# Reading a nanobody interface with a DUF1496 protein

The target is a DUF1496 domain-containing protein from Methylobacterium. Its binding site combines a largely hydrophobic helical surface with neighbouring polar and charged loops.

Target sequence: MRLALPLLAALTVAALSRPAGAETIVNERFGCHTQEVTDRLFKLVMAGEEEAFGQLLKVSLASGECRSWKLGEEVRLENRTMTYGCIALKDSQDRCYWTPLSAIEKAN

The binder is a 116-residue nanobody, which starts as: EVQLVESGGGLVQPGRSLTLSCAASGFALSNRKTGWYRQAPGKQRELVAAIEGPSIHYADSVKGRFTISRDNAKNSIYLQMNSLRPEDTALYYCAAFDFIINFYYWGQGTQVTVSS

Co-folded model of the target and the binder:
Amino acid sequence: MRLALPLLAALTVAALSRPAGAETIVNERFGCHTQEVTDRLFKLVMAGEEEAFGQLLKVSLASGECRSWKLGEEVRLENRTMTYGCIALKDSQDRCYWTPLSAIEKAN
Amino acid sequence: EVQLVESGGGLVQPGRSLTLSCAASGFALSNRKTGWYRQAPGKQRELVAAIEGPSIHYADSVKGRFTISRDNAKNSIYLQMNSLRPEDTALYYCAAFDFIINFYYWGQGTQVTVSS
């Protein structure tokens, strides 16, 4: 008499919950510590002032005022306006960077 | 390979409407600032309209007459041009801007001619 015990692997789908303010970079953008610098850069590029945009972005990246966000980086959202969110790497102690919200929100 | 293909240009009378379309391949338009530029003979290329996330910008000369829109499912942008004027006559380009490398991708252009 062979007793075969059926191994039914129950796939438990654990509900994924995220801490409030946890986000992932879904579009690569710049962000700056000073909201006014981010707003100036964003308005320049949106208005087609690309030479001025490139110049201001270059010096702001070199000074550490701004950074570039990479796709898939995990960030925390500390504050927001209608256009920008102040985000930082989720486990860092850095001051947040004001970043176009499209960096963490899919467009539709 | 990145491509932008415009369509919908043509000859129209003043006061009429036209819709331009731009289909992108090789990248998602949502990843870029995208928009429309135009160049009339003997003039510099100028921005007409741009869209990035929820943000939209229009050149002053087209505000209230032109509308940019985006359809991410079709990976396309559109330019609805109403109340067309002879000074809107130009070659219209679709463009996408990469914020990080400061680089434009350009389409080949579609001609819009507004004439009696």

Numbering runs sequentially along each chain, with no antibody scheme. All structures and effects on binding here are computed, not measured.

The helical surface includes target F42, V45, M46, E50 and F53, and a nearby loop carries N27, E28 and R29. The nanobody meets them with its framework and its variable loops, CDR1, CDR2 and CDR3. Each mutant is built on, and compared with, the best design so far: the baseline.

## CDR3 and CDR2 at the hydrophobic surface

Relative to the baseline, is the CDR3 mutant F99W predicted to bind more tightly or more loosely?

Result: More loosely. Binder F99 rests against target R29, F30 and V45. Tryptophan keeps R29 and F30 but trades V45 for F53, while binder R32 gains a salt bridge to target E28. The larger ring may fit this space less well despite the new contacts.

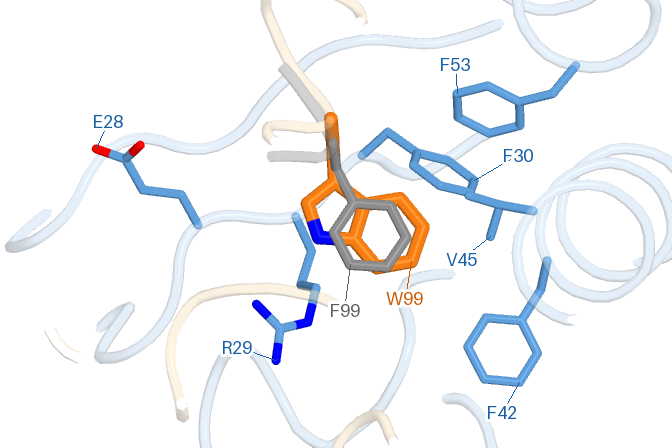
F99W near target R29, F30, V45 and F53, with the old side chain gray, the new one orange and target residues blue. Each close-up shows one of several predicted models, with close polar atoms joined by dashes; the text goes by what most predictions agree on, which may be fewer bonds.

If the binder carried S55W in CDR2, would its predicted binding get stronger?

Result: No, it would weaken. The small binder S55 sits against target F42. Tryptophan could in principle pair with that ring, but the mutant has no reliable modelled placement, so crowding is only a possible explanation.

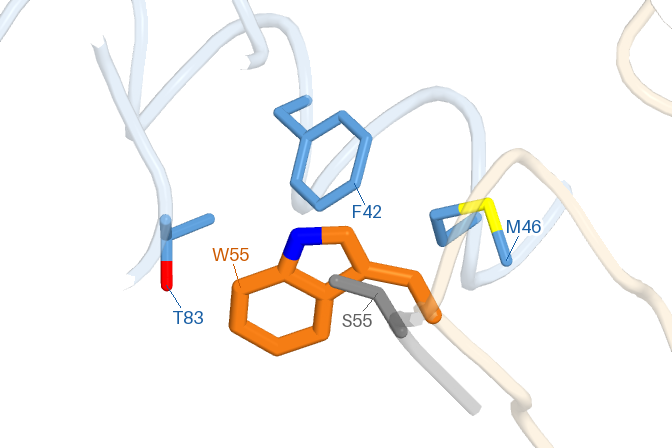
S55W beside target F42, M46 and T83.

Does F97L, in CDR3, retain, exceed or fall short of the baseline's computed binding?

Result: It falls short. Binder F97 covers target V45 and F53, whereas leucine only grazes V45. The salt bridge from binder K33 to target E50 also disappears. Hydrophobicity alone seems insufficient here without the reach of the ring.

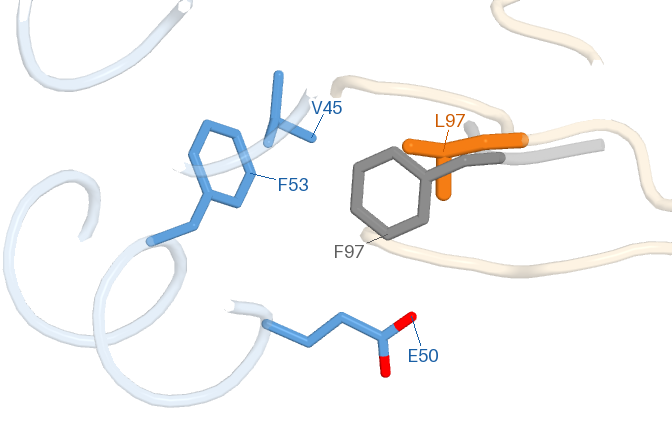
F97L with target V45, E50 and F53.

Is a mutant combining G53D in CDR2 with D98V and I100N in CDR3 expected to be a tighter or a looser binder?

Result: Far looser. In the baseline, binder G53 brushes target S102, D98 has no lasting partner, and I100 leans on target E28. The mutant cannot be placed with confidence, and the loss cannot be assigned to any single edit.

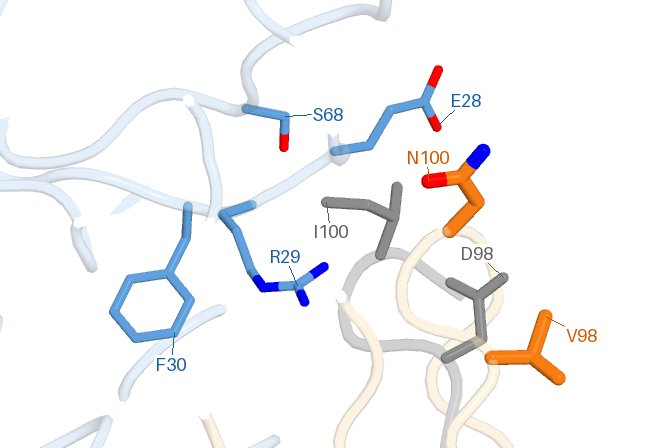
I100N and D98V laid onto the baseline pose, near target E28, R29, F30 and S68.

Would S55D, in CDR2, strengthen modelled binding?

Result: No, it would weaken it greatly. There is no dependable structure to inspect, but a charge beside target F42 would probably be costly to strip of water. Together with S55W, this suggests that the position suits a small, neutral residue.

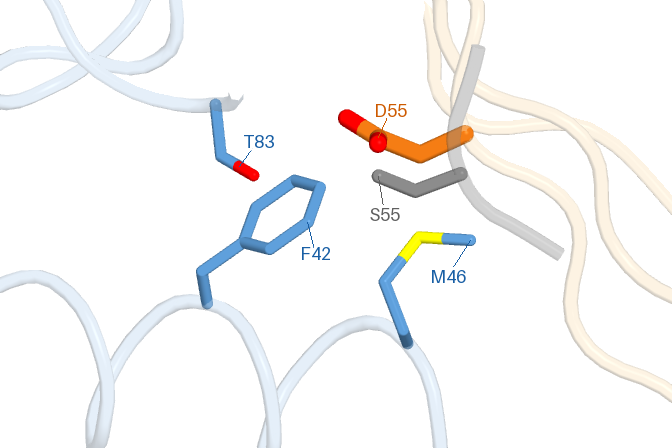
S55D beside target F42, M46 and T83.

## CDR1 and CDR2 between target R29 and M46

Does pairing N31D in CDR1 with H57V in CDR2 retain, exceed or fall short of the baseline's predicted binding?

Result: It roughly retains it, and neither edit is kept. Binder D31 preserves the backbone hydrogen bond to target R29, leaves N27 and forms a salt bridge with K106. Binder V57 touches target M46 but loses histidine's contact with A47. Target E50 also loses its polar links to binder K33, Y37 and Y104. Gains and losses may be cancelling.

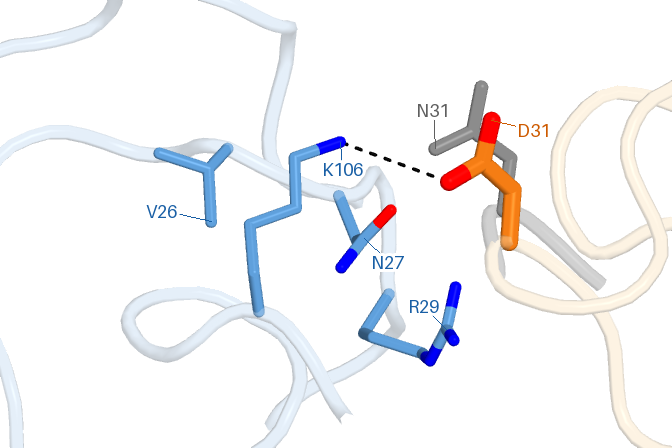
N31D among target V26, N27, R29 and K106.

With A50L and E52D in CDR2, is the computed binding tighter or looser?

Result: Much looser. Binder A50 only skims target M46, but E52 forms a salt bridge with target R29, hydrogen-bonds to S102 and lies against F42 and M46. Aspartate keeps the charge with less reach, and leucine adds bulk. Either could hurt, and no trustworthy pose emerges to show how.

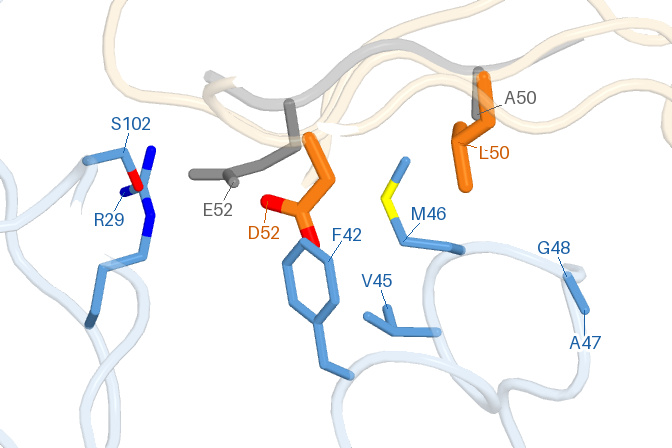
E52D and A50L overlaid on the baseline pose, with target R29, F42, M46 and S102.

If CDR1 carried N31E, would binding be expected to strengthen?

Result: Yes, and N31E joins the baseline. Glutamate keeps the backbone hydrogen bond to target R29 and gives up contact with N27. Elsewhere, binder framework residue N72 settles against target N108 and hydrogen-bonds to its backbone. That may contribute, since the contacts of E31 itself do not explain the gain.

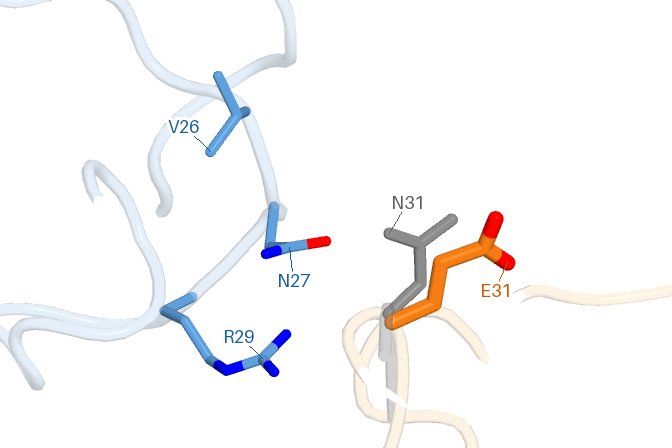
N31E near target V26, N27 and R29.

Does the CDR2 mutant G53H match, exceed or fall short of the baseline's modelled affinity?

Result: It about matches it, so glycine stays. Where glycine hardly reaches target S102, histidine hydrogen-bonds to E105 and rests on A107. Binder S30, however, loses its backbone hydrogen bond to target R29, which may offset the additions.

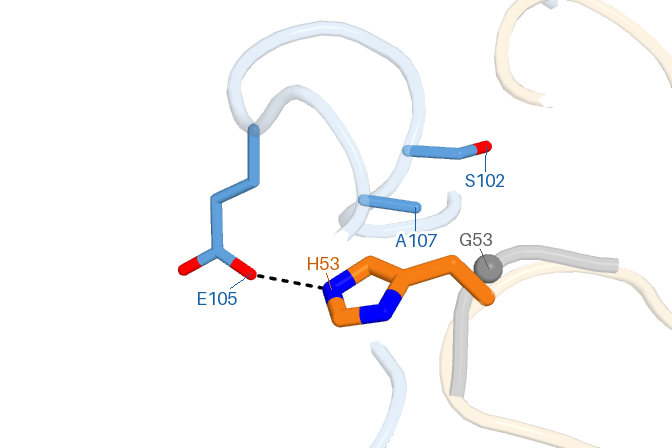
G53H with target S102, E105 and A107.

## Along the helix toward target E50

Do E52D and H57I in CDR2, plus Y104L in CDR3, make a tighter or a looser predicted binder?

Result: A far looser one, with a shifted pose. Binder D52 still bonds to target R29 and S102 but no longer lies against F42 and M46. Binder I57 loses hold of target M46 and A47, and neither L104 nor framework Y37 hydrogen-bonds to target E50. A poorer fit along the helix is a likely cause, though the edits cannot be separated.

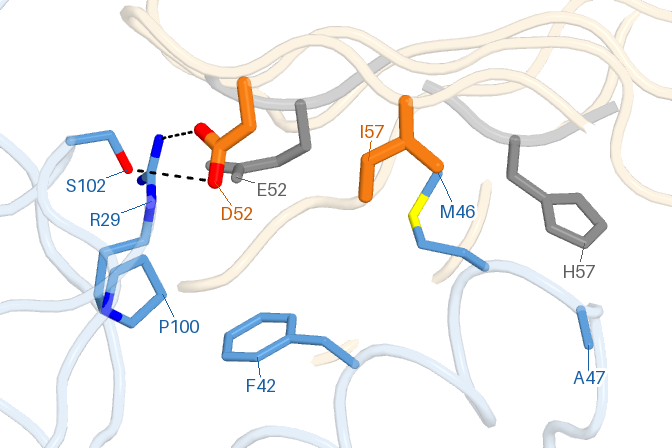
E52D and H57I near target R29, F42, M46, A47 and S102.

Would the CDR2 pair E52R and I56T strengthen computed binding?

Result: No, it would weaken it sharply. Binder I56 has only a glancing contact with target M46, while E52 pairs with target R29. Arginine would put like charges together, but repulsion remains a guess because the edits come together and the mutant's placement is uncertain.

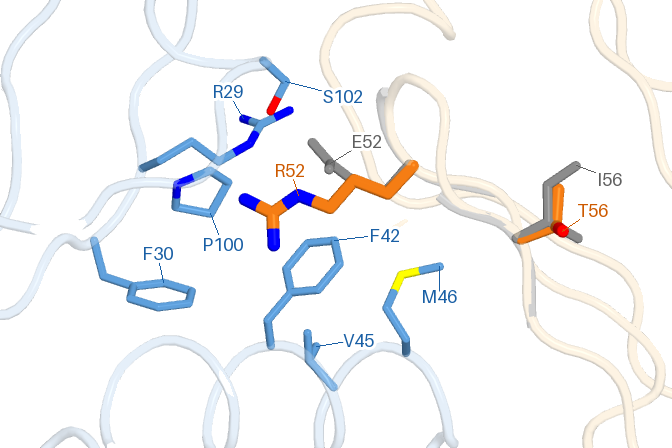
E52R and I56T superimposed on the baseline pose, with target R29, F42, M46 and S102.

Does H57V alone retain, exceed or fall short of the baseline's predicted binding?

Result: It falls short. Valine in CDR2 again holds target M46 without A47, and binder Y37 and Y104 again lose their hydrogen bonds to target E50. Histidine may help seat the binder along the helix. This also hints that N31D compensates for H57V in the earlier pair.

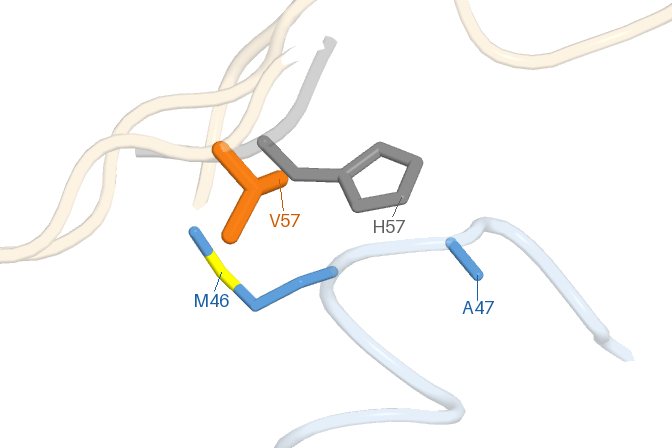
H57V beside target M46 and A47.

Is modelled binding tighter or looser with R32E and K33N in CDR1 and I100R in CDR3?

Result: Neither; it is about level, and the baseline stands. Binder N33 still touches target V45 but lacks lysine's hydrogen bond to that backbone and its salt bridge to E50. Binder E32 has no stable contact, and R100 lies against target E28 as isoleucine does. The pose shifts, moving binder Y37 from target E50 onto M46 and A47, which may make up for the losses.

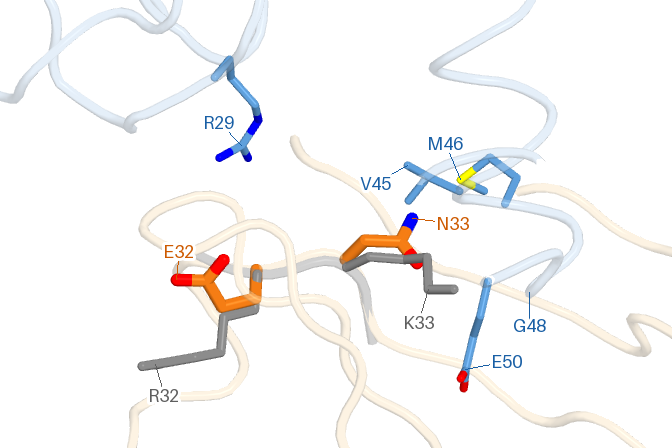
K33N and R32E with target R29, V45, M46 and E50.

## CDR3 and its neighbours, from target E28 to E50

If CDR3 carried I100H and F103I, would predicted binding get stronger?

Result: Yes, and both edits enter the baseline. Histidine stays against target E28 and adds a hydrogen bond that an isoleucine side chain cannot make. Binder position 103 has no persistent target contact before or after. The new bond is a plausible contributor, but F103I could act through loop shape.

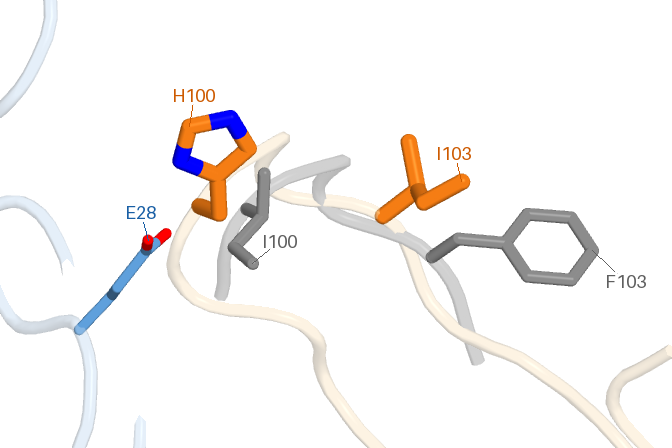
I100H and F103I with target E28.

Does Y104M, in CDR3, retain, exceed or fall short of the baseline's computed affinity?

Result: It exceeds it and is carried forward. In this baseline, binder Y104 touches target E50 without its earlier hydrogen bond, and methionine keeps that contact. Binder K33 regains its salt bridge to E50, S30 hydrogen-bonds to target N27, and framework L47 reaches target G48, although N72 loses its bond to the target A107 backbone. The flexible side chain may let the surrounding interface settle better.

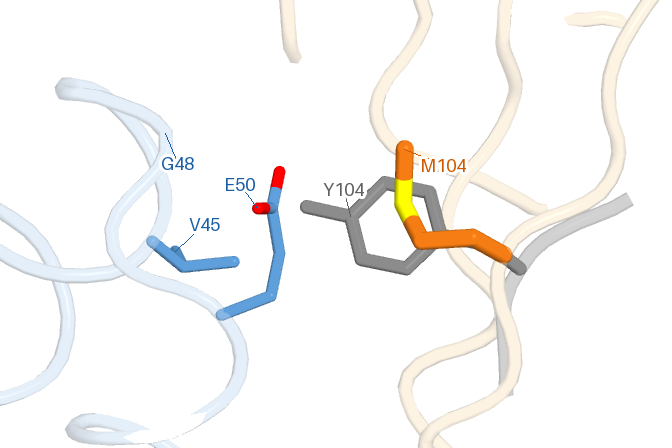
Y104M near target V45, G48 and E50.

Is the mutant with E52M in CDR2 and F99L and H100I in CDR3 predicted to be a tighter or a looser binder?

Result: Tighter, and all three edits are kept. Binder M52 gives up glutamate's salt bridge and hydrogen bond but lies against target R29, F42 and M46. Binder L99 holds target F30, V45 and F53 while releasing R29. The restored I100 trades the hydrogen bond to target E28 for contact with E28, R29 and S68. Nonpolar packing seems to outweigh the lost polar bonds, though no edit can be credited alone.

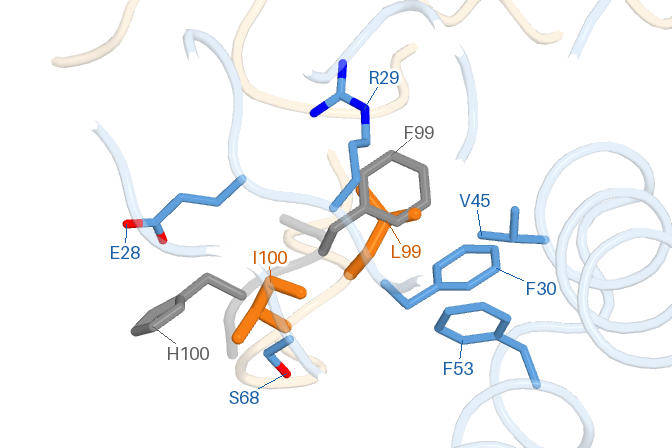
F99L and H100I among target E28, R29, F30, V45, F53 and S68.

## The interface as a whole

This last mutant is the best design overall, with far stronger predicted binding than the start. It differs from the start by N31E, E52M, F99L, F103I and Y104M.

Its sequence: EVQLVESGGGLVQPGRSLTLSCAASGFALSERKTGWYRQAPGKQRELVAAIMGPSIHYADSVKGRFTISRDNAKNSIYLQMNSLRPEDTALYYCAAFDLIINIMYWGQGTQVTVSS

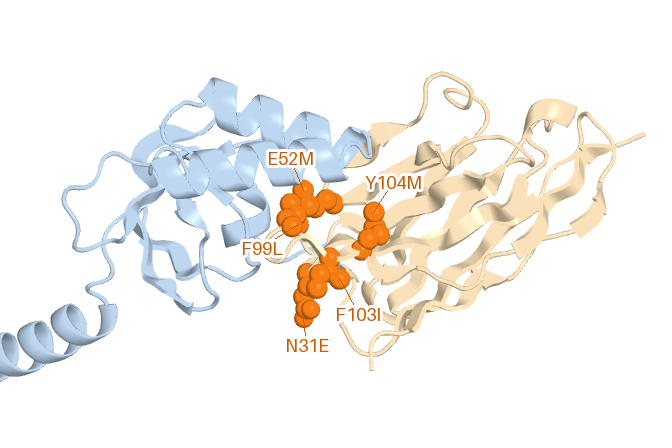
The whole final complex, with the target pale blue, the binder pale orange and side chains that differ from the start as orange spheres.

The predictions favor close hydrophobic coverage of the target's helical surface. That means phenylalanine at binder position 97 over target V45 and F53, a small neutral serine at 55 beside target F42, and histidine at 57 across target M46 and A47. Methionine at binder 52, leucine at 99 and isoleucine at 100 are favored as a set, so a salt bridge to target R29 appears dispensable.

Around that core, the models favor glutamate at binder 31 and methionine at 104. In the best design, binder S30 and E31 make backbone hydrogen bonds to target R29, K33 and Y37 provide polar partners for target E50, and N72 bonds to the backbone of target N108.

The predictions argue against tryptophan or aspartate at binder 55, tryptophan at 99, leucine at 97 and valine at 57. Combinations placing aspartate or arginine at 52 also fare badly. Across this site, the favored side chains seem to be those long enough to reach the hydrophobic surface without crowding it.